Side-chain replacements in a nanobody against a HicA family toxin

The target is a type II toxin-antitoxin system HicA family toxin from Piscirickettsia salmonis, and the binder is a 115-residue nanobody. All structures and effects on binding described here are computed, and none has been tested by experiment.

Target sequence: MWFLLLSDKLDYNINIVTELMPISGKSVIRQLEKYGWKHTRTSGSHHIMKKQGLPPISVPVHANRDLGRGILKKIEKATGVTFE

Starting nanobody: QVQLQESGGGLVQAGGSLRLSCAASGSNVSKYNRTWYRQAPGKQREWVATMMYDGDAYYASSVEGRFTLSRDNAKNTVYLQMNSLKPEDTAVYYCNLDRGADEYWGQGTQVTVSS

Co-folded model of the target and the binder:
């Protein structure tokens, strides 16, 4: 069975799924756009995203480098989006 | 450690104006966004306006055109000028400063708009 929710390996995989995956700022922006966030402008390396009724957020983009875990978690909390 | 103090709330008639202040203490506070939220009785807290770290301002659609943000970095203070006030603007207004890992909130200032 592919999903063994109770095995040690599945518990290990569940832990991987529940942690933030490494992801670039570019990918975060692309995913946010699918959830109704719009790019409004760029300030230096930060892309400012807006959605009606919510505060703007900034997403740093440094080529294809992954976002720091703290920044990614903050964006997830602010937007309610789980990034893949 | 950052502390925020809101001031400037009060009672005004509809159509009137108020200016709220959010004074911050702490090092490098001007490098972070300063956000106003409000909460009316029986309602969820809602976003009002954000002064971005680079000085640009964003507003919720319900207040855009009536409310204006400004700041004085020498005093570490962000101002919310509220014009053409409506009874629907009645709420406790809270200031927020977000440093990523930590968030800071003021104690709030009451704004009451009578018809």

Residues are numbered sequentially along each chain, not by an antibody scheme. In the starting design, framework residues Y37 and W47 lie against a target loop, G53 to P56. In CDR2, T50 rests on the target's P56 and M52 on its I48 and P56. The binder's D54 and D56 form salt bridges with target R41, and D54 also hydrogen-bonds to target S43. Binder Y58 hydrogen-bonds to the same arginine while lying against the target's I48, K50 and P56. In CDR3, D98 and E103 both pair with K74 on a target helix.

Each replacement is made in the binder and judged against the current lead, initially this starting design.

Design 1. The paired replacements T50E and Y58D are predicted to be strongly deleterious. The model gives no reliable binding arrangement. Both original CDR2 residues rest on target P56, and surrounding that nonpolar ring with acids may be costly, but the two effects cannot be separated here.

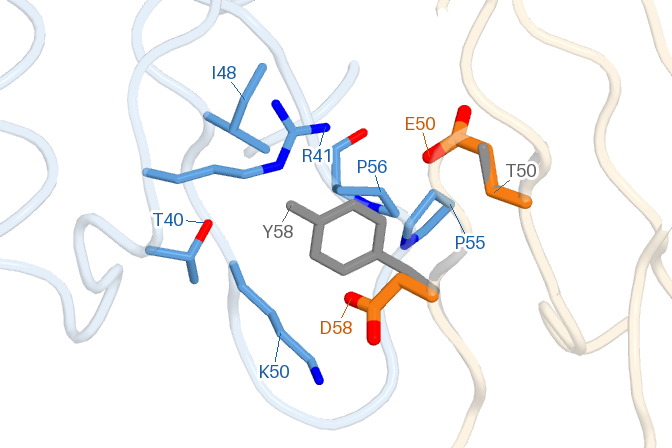
Y58D and T50E overlaid on the earlier pose near target R41, I48, K50 and P56, with old side chains gray, new ones orange and target residues blue. Dashes in these pictures mark polar contacts in a single prediction; the text follows the consensus of the predictions, so the two can differ.

Design 2. D98G, in CDR3, is predicted to be strongly deleterious. Glycine cannot keep the aspartate's salt bridge with target K74, and the nanobody is no longer placed with confidence. The charge pair may be an anchor, although added loop flexibility could also contribute.

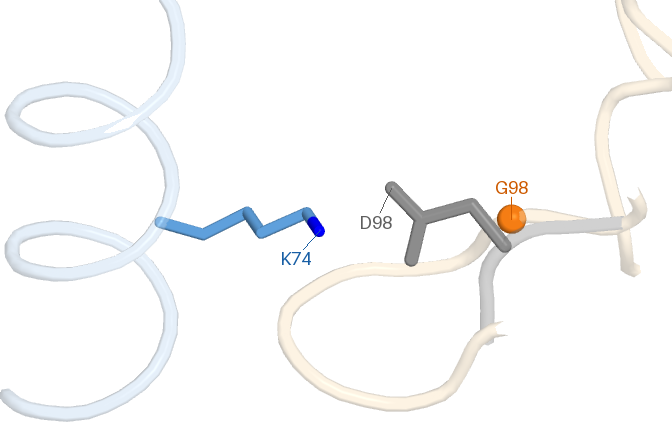
D98G overlaid on the earlier pose beside target K74.

Design 3. For T50I, the predicted effect is strongly deleterious. Threonine sits against target P56, whereas isoleucine yields no dependable complex. A hydrophobic residue might seem suited to proline, so the result suggests that threonine's smaller size or its hydroxyl matters.

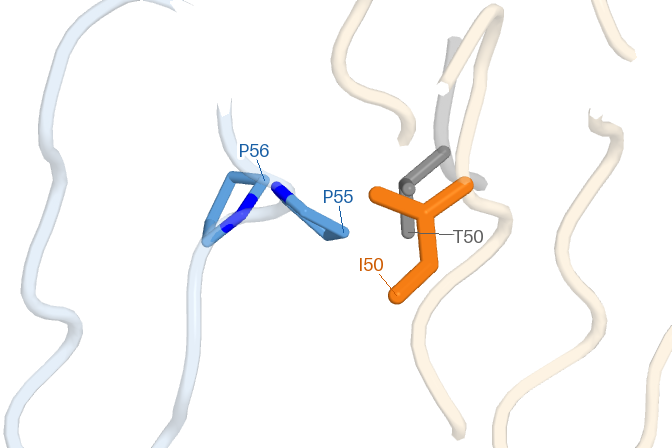
T50I beside target P55 and P56.

Design 4. Together, T50N and D54T are predicted to be highly deleterious. The first alters the residue touching target P56, and the second removes the carboxylate that engages target R41 and S43. Either could account for the uncertain docking that results.

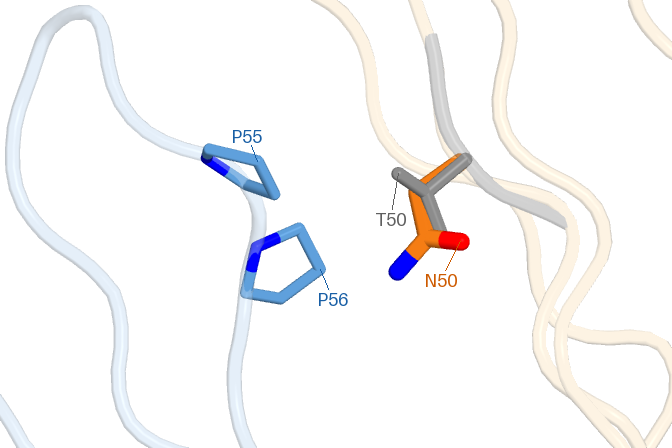
T50N overlaid on the earlier pose near target P55 and P56.

Design 5. Y53R, in CDR2, is predicted to be strongly deleterious. The tyrosine only grazes the target's S43, H46, I48 and S58, yet with arginine no convincing pose is found. A positive charge is probably unwelcome on this partly nonpolar patch of a generally basic face.

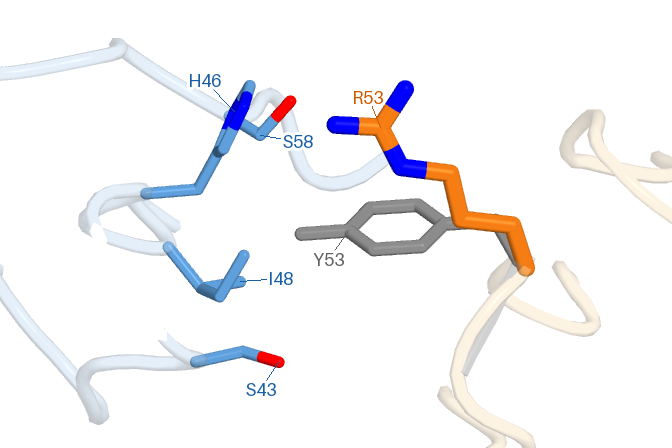
Y53R overlaid on the earlier pose near target S43, H46, I48 and S58.

Design 6. Y58L is predicted to have a severely deleterious effect. Leucine can neither hydrogen-bond to target R41 nor reproduce the flat ring that covers target I48, K50 and P56, and the complex becomes uncertain. Hydrophobicity alone appears insufficient here.

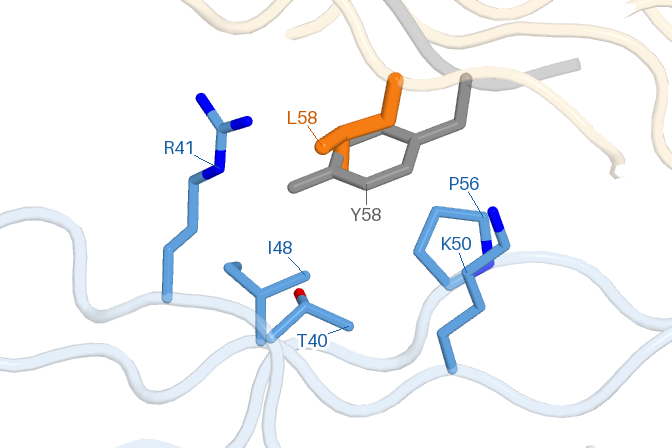
Y58L near target R41, I48, K50 and P56.

Design 7. Y53L is predicted to be neutral. Leucine gives up the tyrosine's faint contacts and makes no lasting ones, while binder E103 gains a salt bridge with target K77. The tyrosine seems to contribute little in this setting, and the starting design remains the current lead.

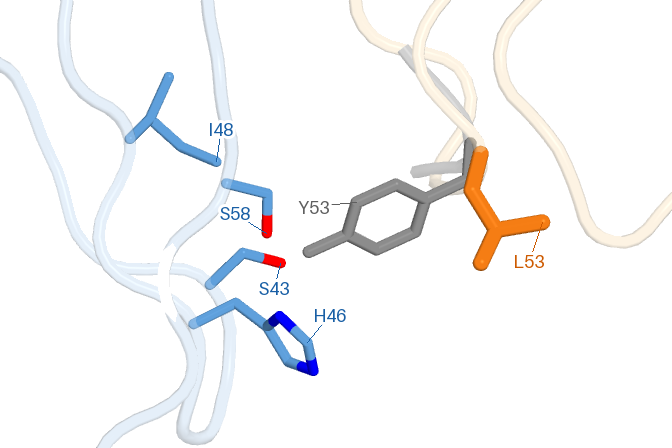
Y53L near target S43, H46, I48 and S58.

Design 8. N33D, in CDR1, is predicted to be beneficial and is carried forward. Asparagine has no persistent contact with the target, and aspartate only brushes its K74. Elsewhere, binder Y53 settles against target H46, and binder D98 lies against target K74 and gains a salt bridge with K77. The added negative charge plausibly helps draw the binder toward this lysine-bearing helix.

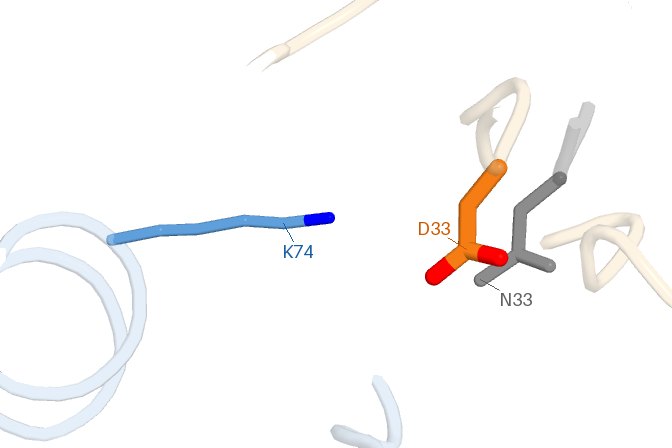
N33D beside target K74.

Design 9. At the same position, D33S is predicted to be deleterious. Serine loses the light touch on target K74, and the bridge from binder D98 to target K77 disappears, although binder Y58 gains contact with target I48. A small polar group apparently cannot stand in for the charge.

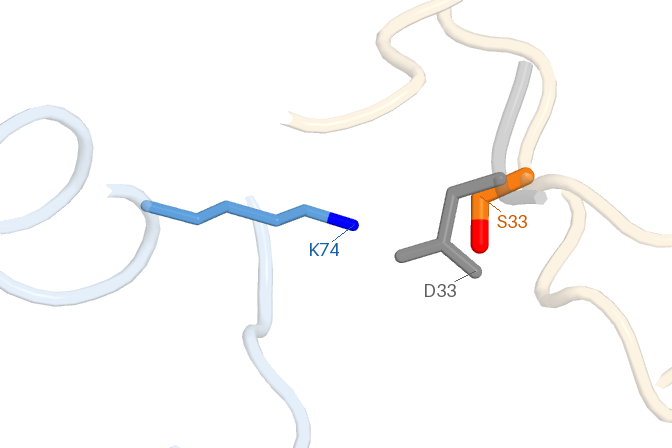
D33S beside target K74.

Design 10. The combination of Y58F and E103R is predicted to be deleterious. Phenylalanine lies against target R41, I48, K50 and P56 but lacks the hydroxyl that bonds to R41. Arginine forfeits the salt bridge that E103 makes with target K77 in the current lead. The binder's D54 and D98 also lose their bridges to R41 and K77, respectively. Polar contacts thus suffer at both ends of the site, and neither replacement can be singled out.

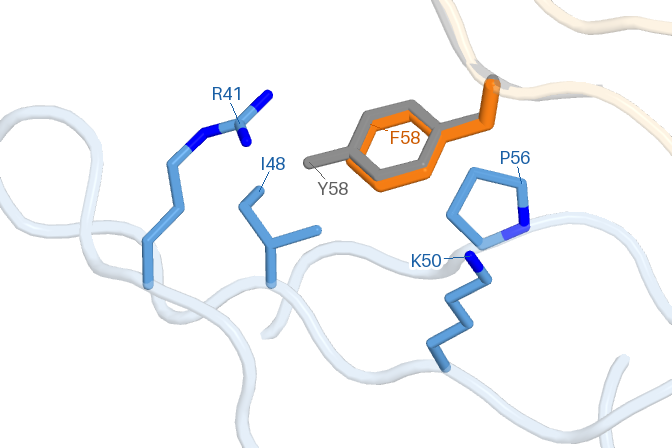
Y58F near target R41, I48, K50 and P56, with the earlier binder overlaid on the new pose.

Design 11. On its own, Y58D is predicted to be neutral, leaving the current lead unchanged. Aspartate keeps contact with target P56 and forms salt bridges with target R41 and K50, which seem to compensate for the lost ring and its hydrogen bond. This points toward T50E as the difficulty in design 1, although that design also lacked D33.

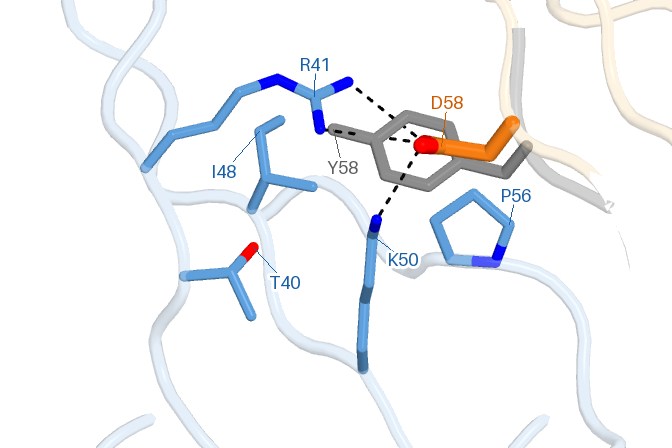
Y58D near target R41, I48, K50 and P56.

Design 12. Reversing a charge with D33K is predicted to be deleterious. Where aspartate brushes target K74, lysine instead hydrogen-bonds to the backbone of target P56. Binder D98 trades its close packing on K74 for a salt bridge, and both D98 and E103 lose their bridges to target K77. The new hydrogen bond apparently does not make up for the disturbed charge network.

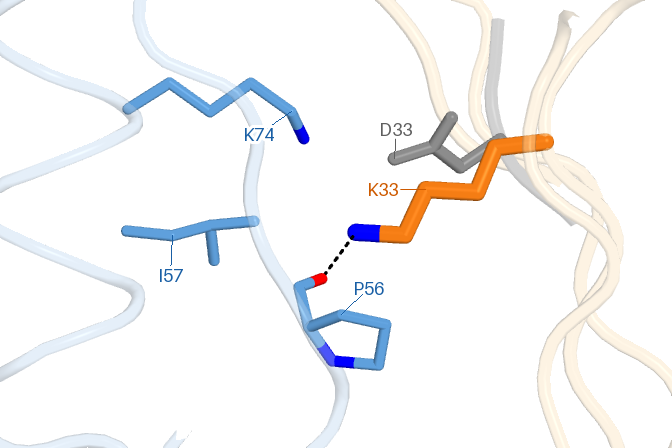
D33K near target P56, I57 and K74.

Design 13. D56V and A101V are jointly predicted to be beneficial, and both enter the current lead. V56 still lies against target R41 but has no salt bridge to it. In CDR3, V101 lightly touches target G70, where alanine has no lasting contact. Added nonpolar contact may help, but these small changes do not clearly explain the gain or show which valine supplies it.

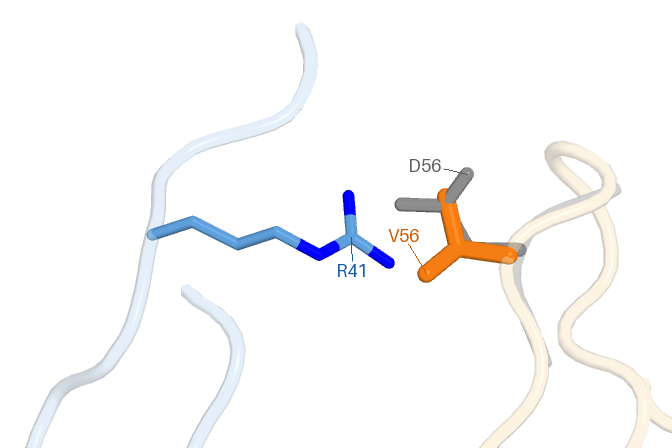
D56V beside target R41.

Design 14. Y58N is predicted to be neutral and is not retained. Asparagine stays against target P56 and hydrogen-bonds to target K50, in place of the tyrosine's bond to R41. As with aspartate, an oxygen that can engage a basic neighbor seems to offset the missing ring.

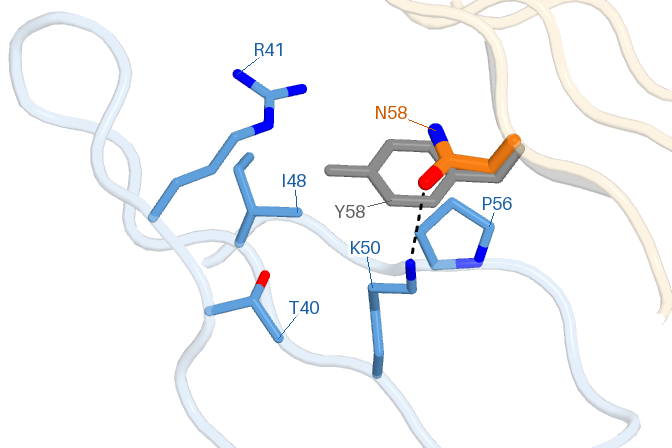
Y58N near target R41, I48, K50 and P56.

Design 15. With Y58R, the predicted effect is strongly deleterious. The tyrosine's contacts with target R41, K50 and P56 give way to a complex that cannot be modeled reliably. Repulsion from the two basic residues is a likely cause, consistent with their tolerance of aspartate and asparagine.

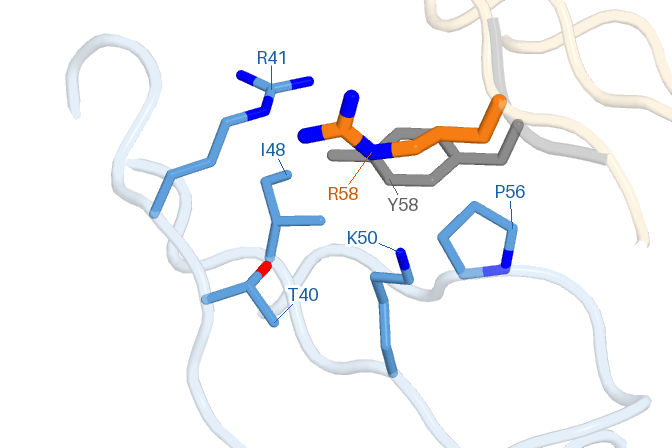
Y58R near target R41, I48, K50 and P56.

Design 16. The reversion D33N is predicted to be deleterious. Asparagine grazes the target's P56 instead of its K74. Because the amide and the acid are nearly the same size, this comparison supports charge as the useful property at binder position 33.

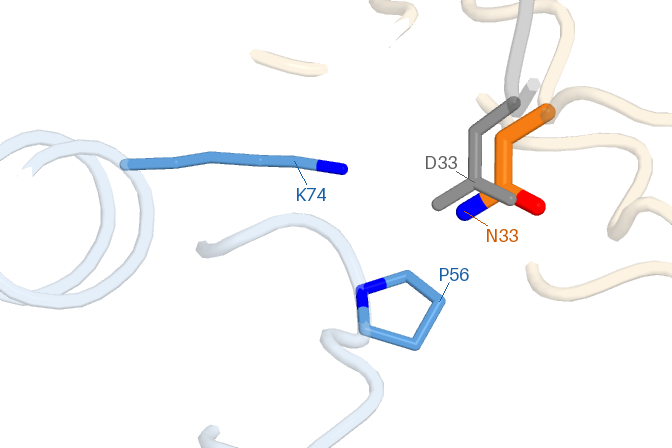
D33N near target P56 and K74.

Design 17. Y53F is predicted to be beneficial and joins the current lead. Tyrosine rests only on target H46, whereas phenylalanine lies against S43, H46 and I48. Removing the hydroxyl may let the ring sit more closely on this strand surface, providing contact that leucine does not make in design 7.

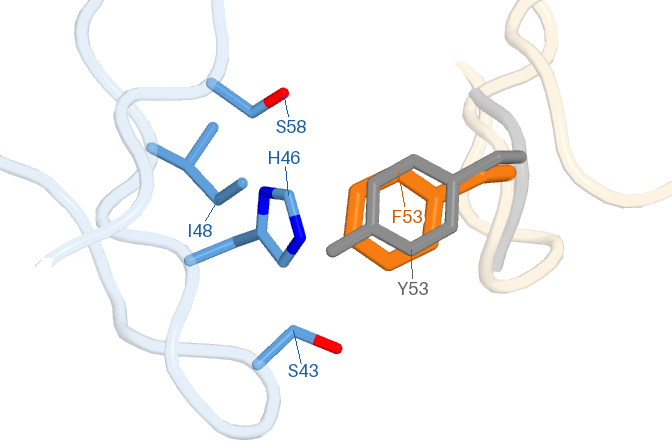
Y53F near target S43, H46, I48 and S58.

Design 18. In combination, F53Y and V56P are predicted to be strongly deleterious. The restored tyrosine loses target S43 and I48 and keeps only a faint contact with H46. Proline touches target R41 as valine does, but may constrain the CDR2 backbone. Design 17 suggests that tyrosine accounts for some of the loss, while the share due to proline is unknown.

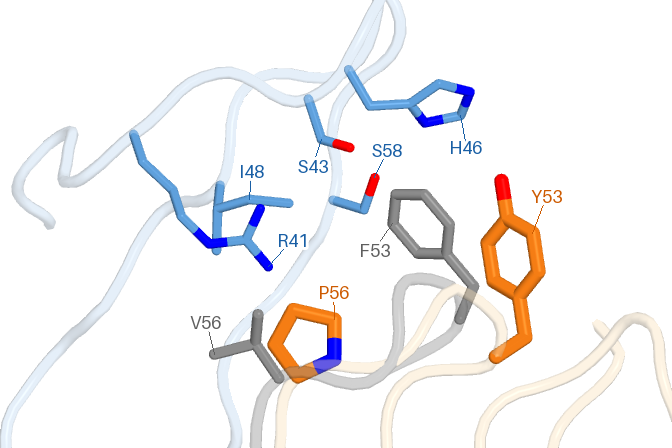
F53Y and V56P near target R41, S43, H46, I48 and S58.

The best design overall is design 17, which carries N33D, Y53F, D56V and A101V. Its interface is modeled with confidence, and it is predicted to be a large improvement on the start.

Final nanobody: QVQLQESGGGLVQAGGSLRLSCAASGSNVSKYDRTWYRQAPGKQREWVATMMFDGVAYYASSVEGRFTLSRDNAKNTVYLQMNSLKPEDTAVYYCNLDRGVDEYWGQGTQVTVSS

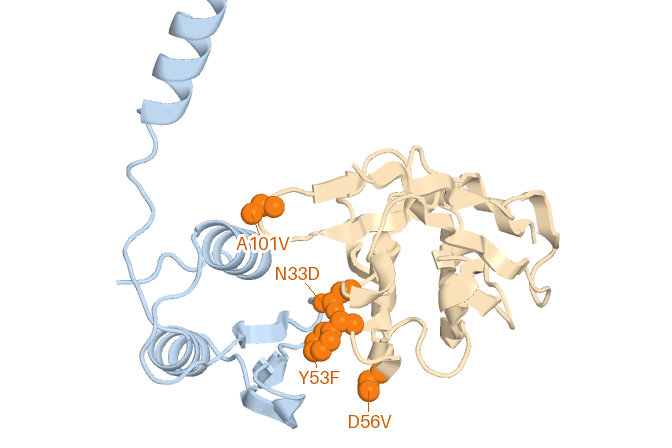
The final complex, with the target pale blue, the binder pale orange and side chains that differ from the start as orange spheres.

The predictions favor a binder that covers the target's P55, P56 and I48 while supplying acids to the basic residues on either side. Binder Y37, W47, T50 and M52 form the central contact. Of these only T50 is varied, and every design that replaces it fares far worse. On the target's strands, phenylalanine is preferred at binder position 53, and D54 engages target R41 and S43. Binder position 58 appears to need an oxygen-bearing side chain that can bond to target R41 or K50, with tyrosine, aspartate and asparagine serving about equally. Valines at binder positions 56 and 101 are favored as a pair, so the acid at 56 appears dispensable.

Toward the target's K74 and K77, the models favor negative charge at binder positions 33 and 98, with E103 adding a further salt bridge. They argue against positive charge at binder positions 33, 53 and 58, isoleucine at 50, leucine at 58 and glycine at 98. Arginine at 103 and proline at 56 also warrant caution, although each is examined only alongside another replacement.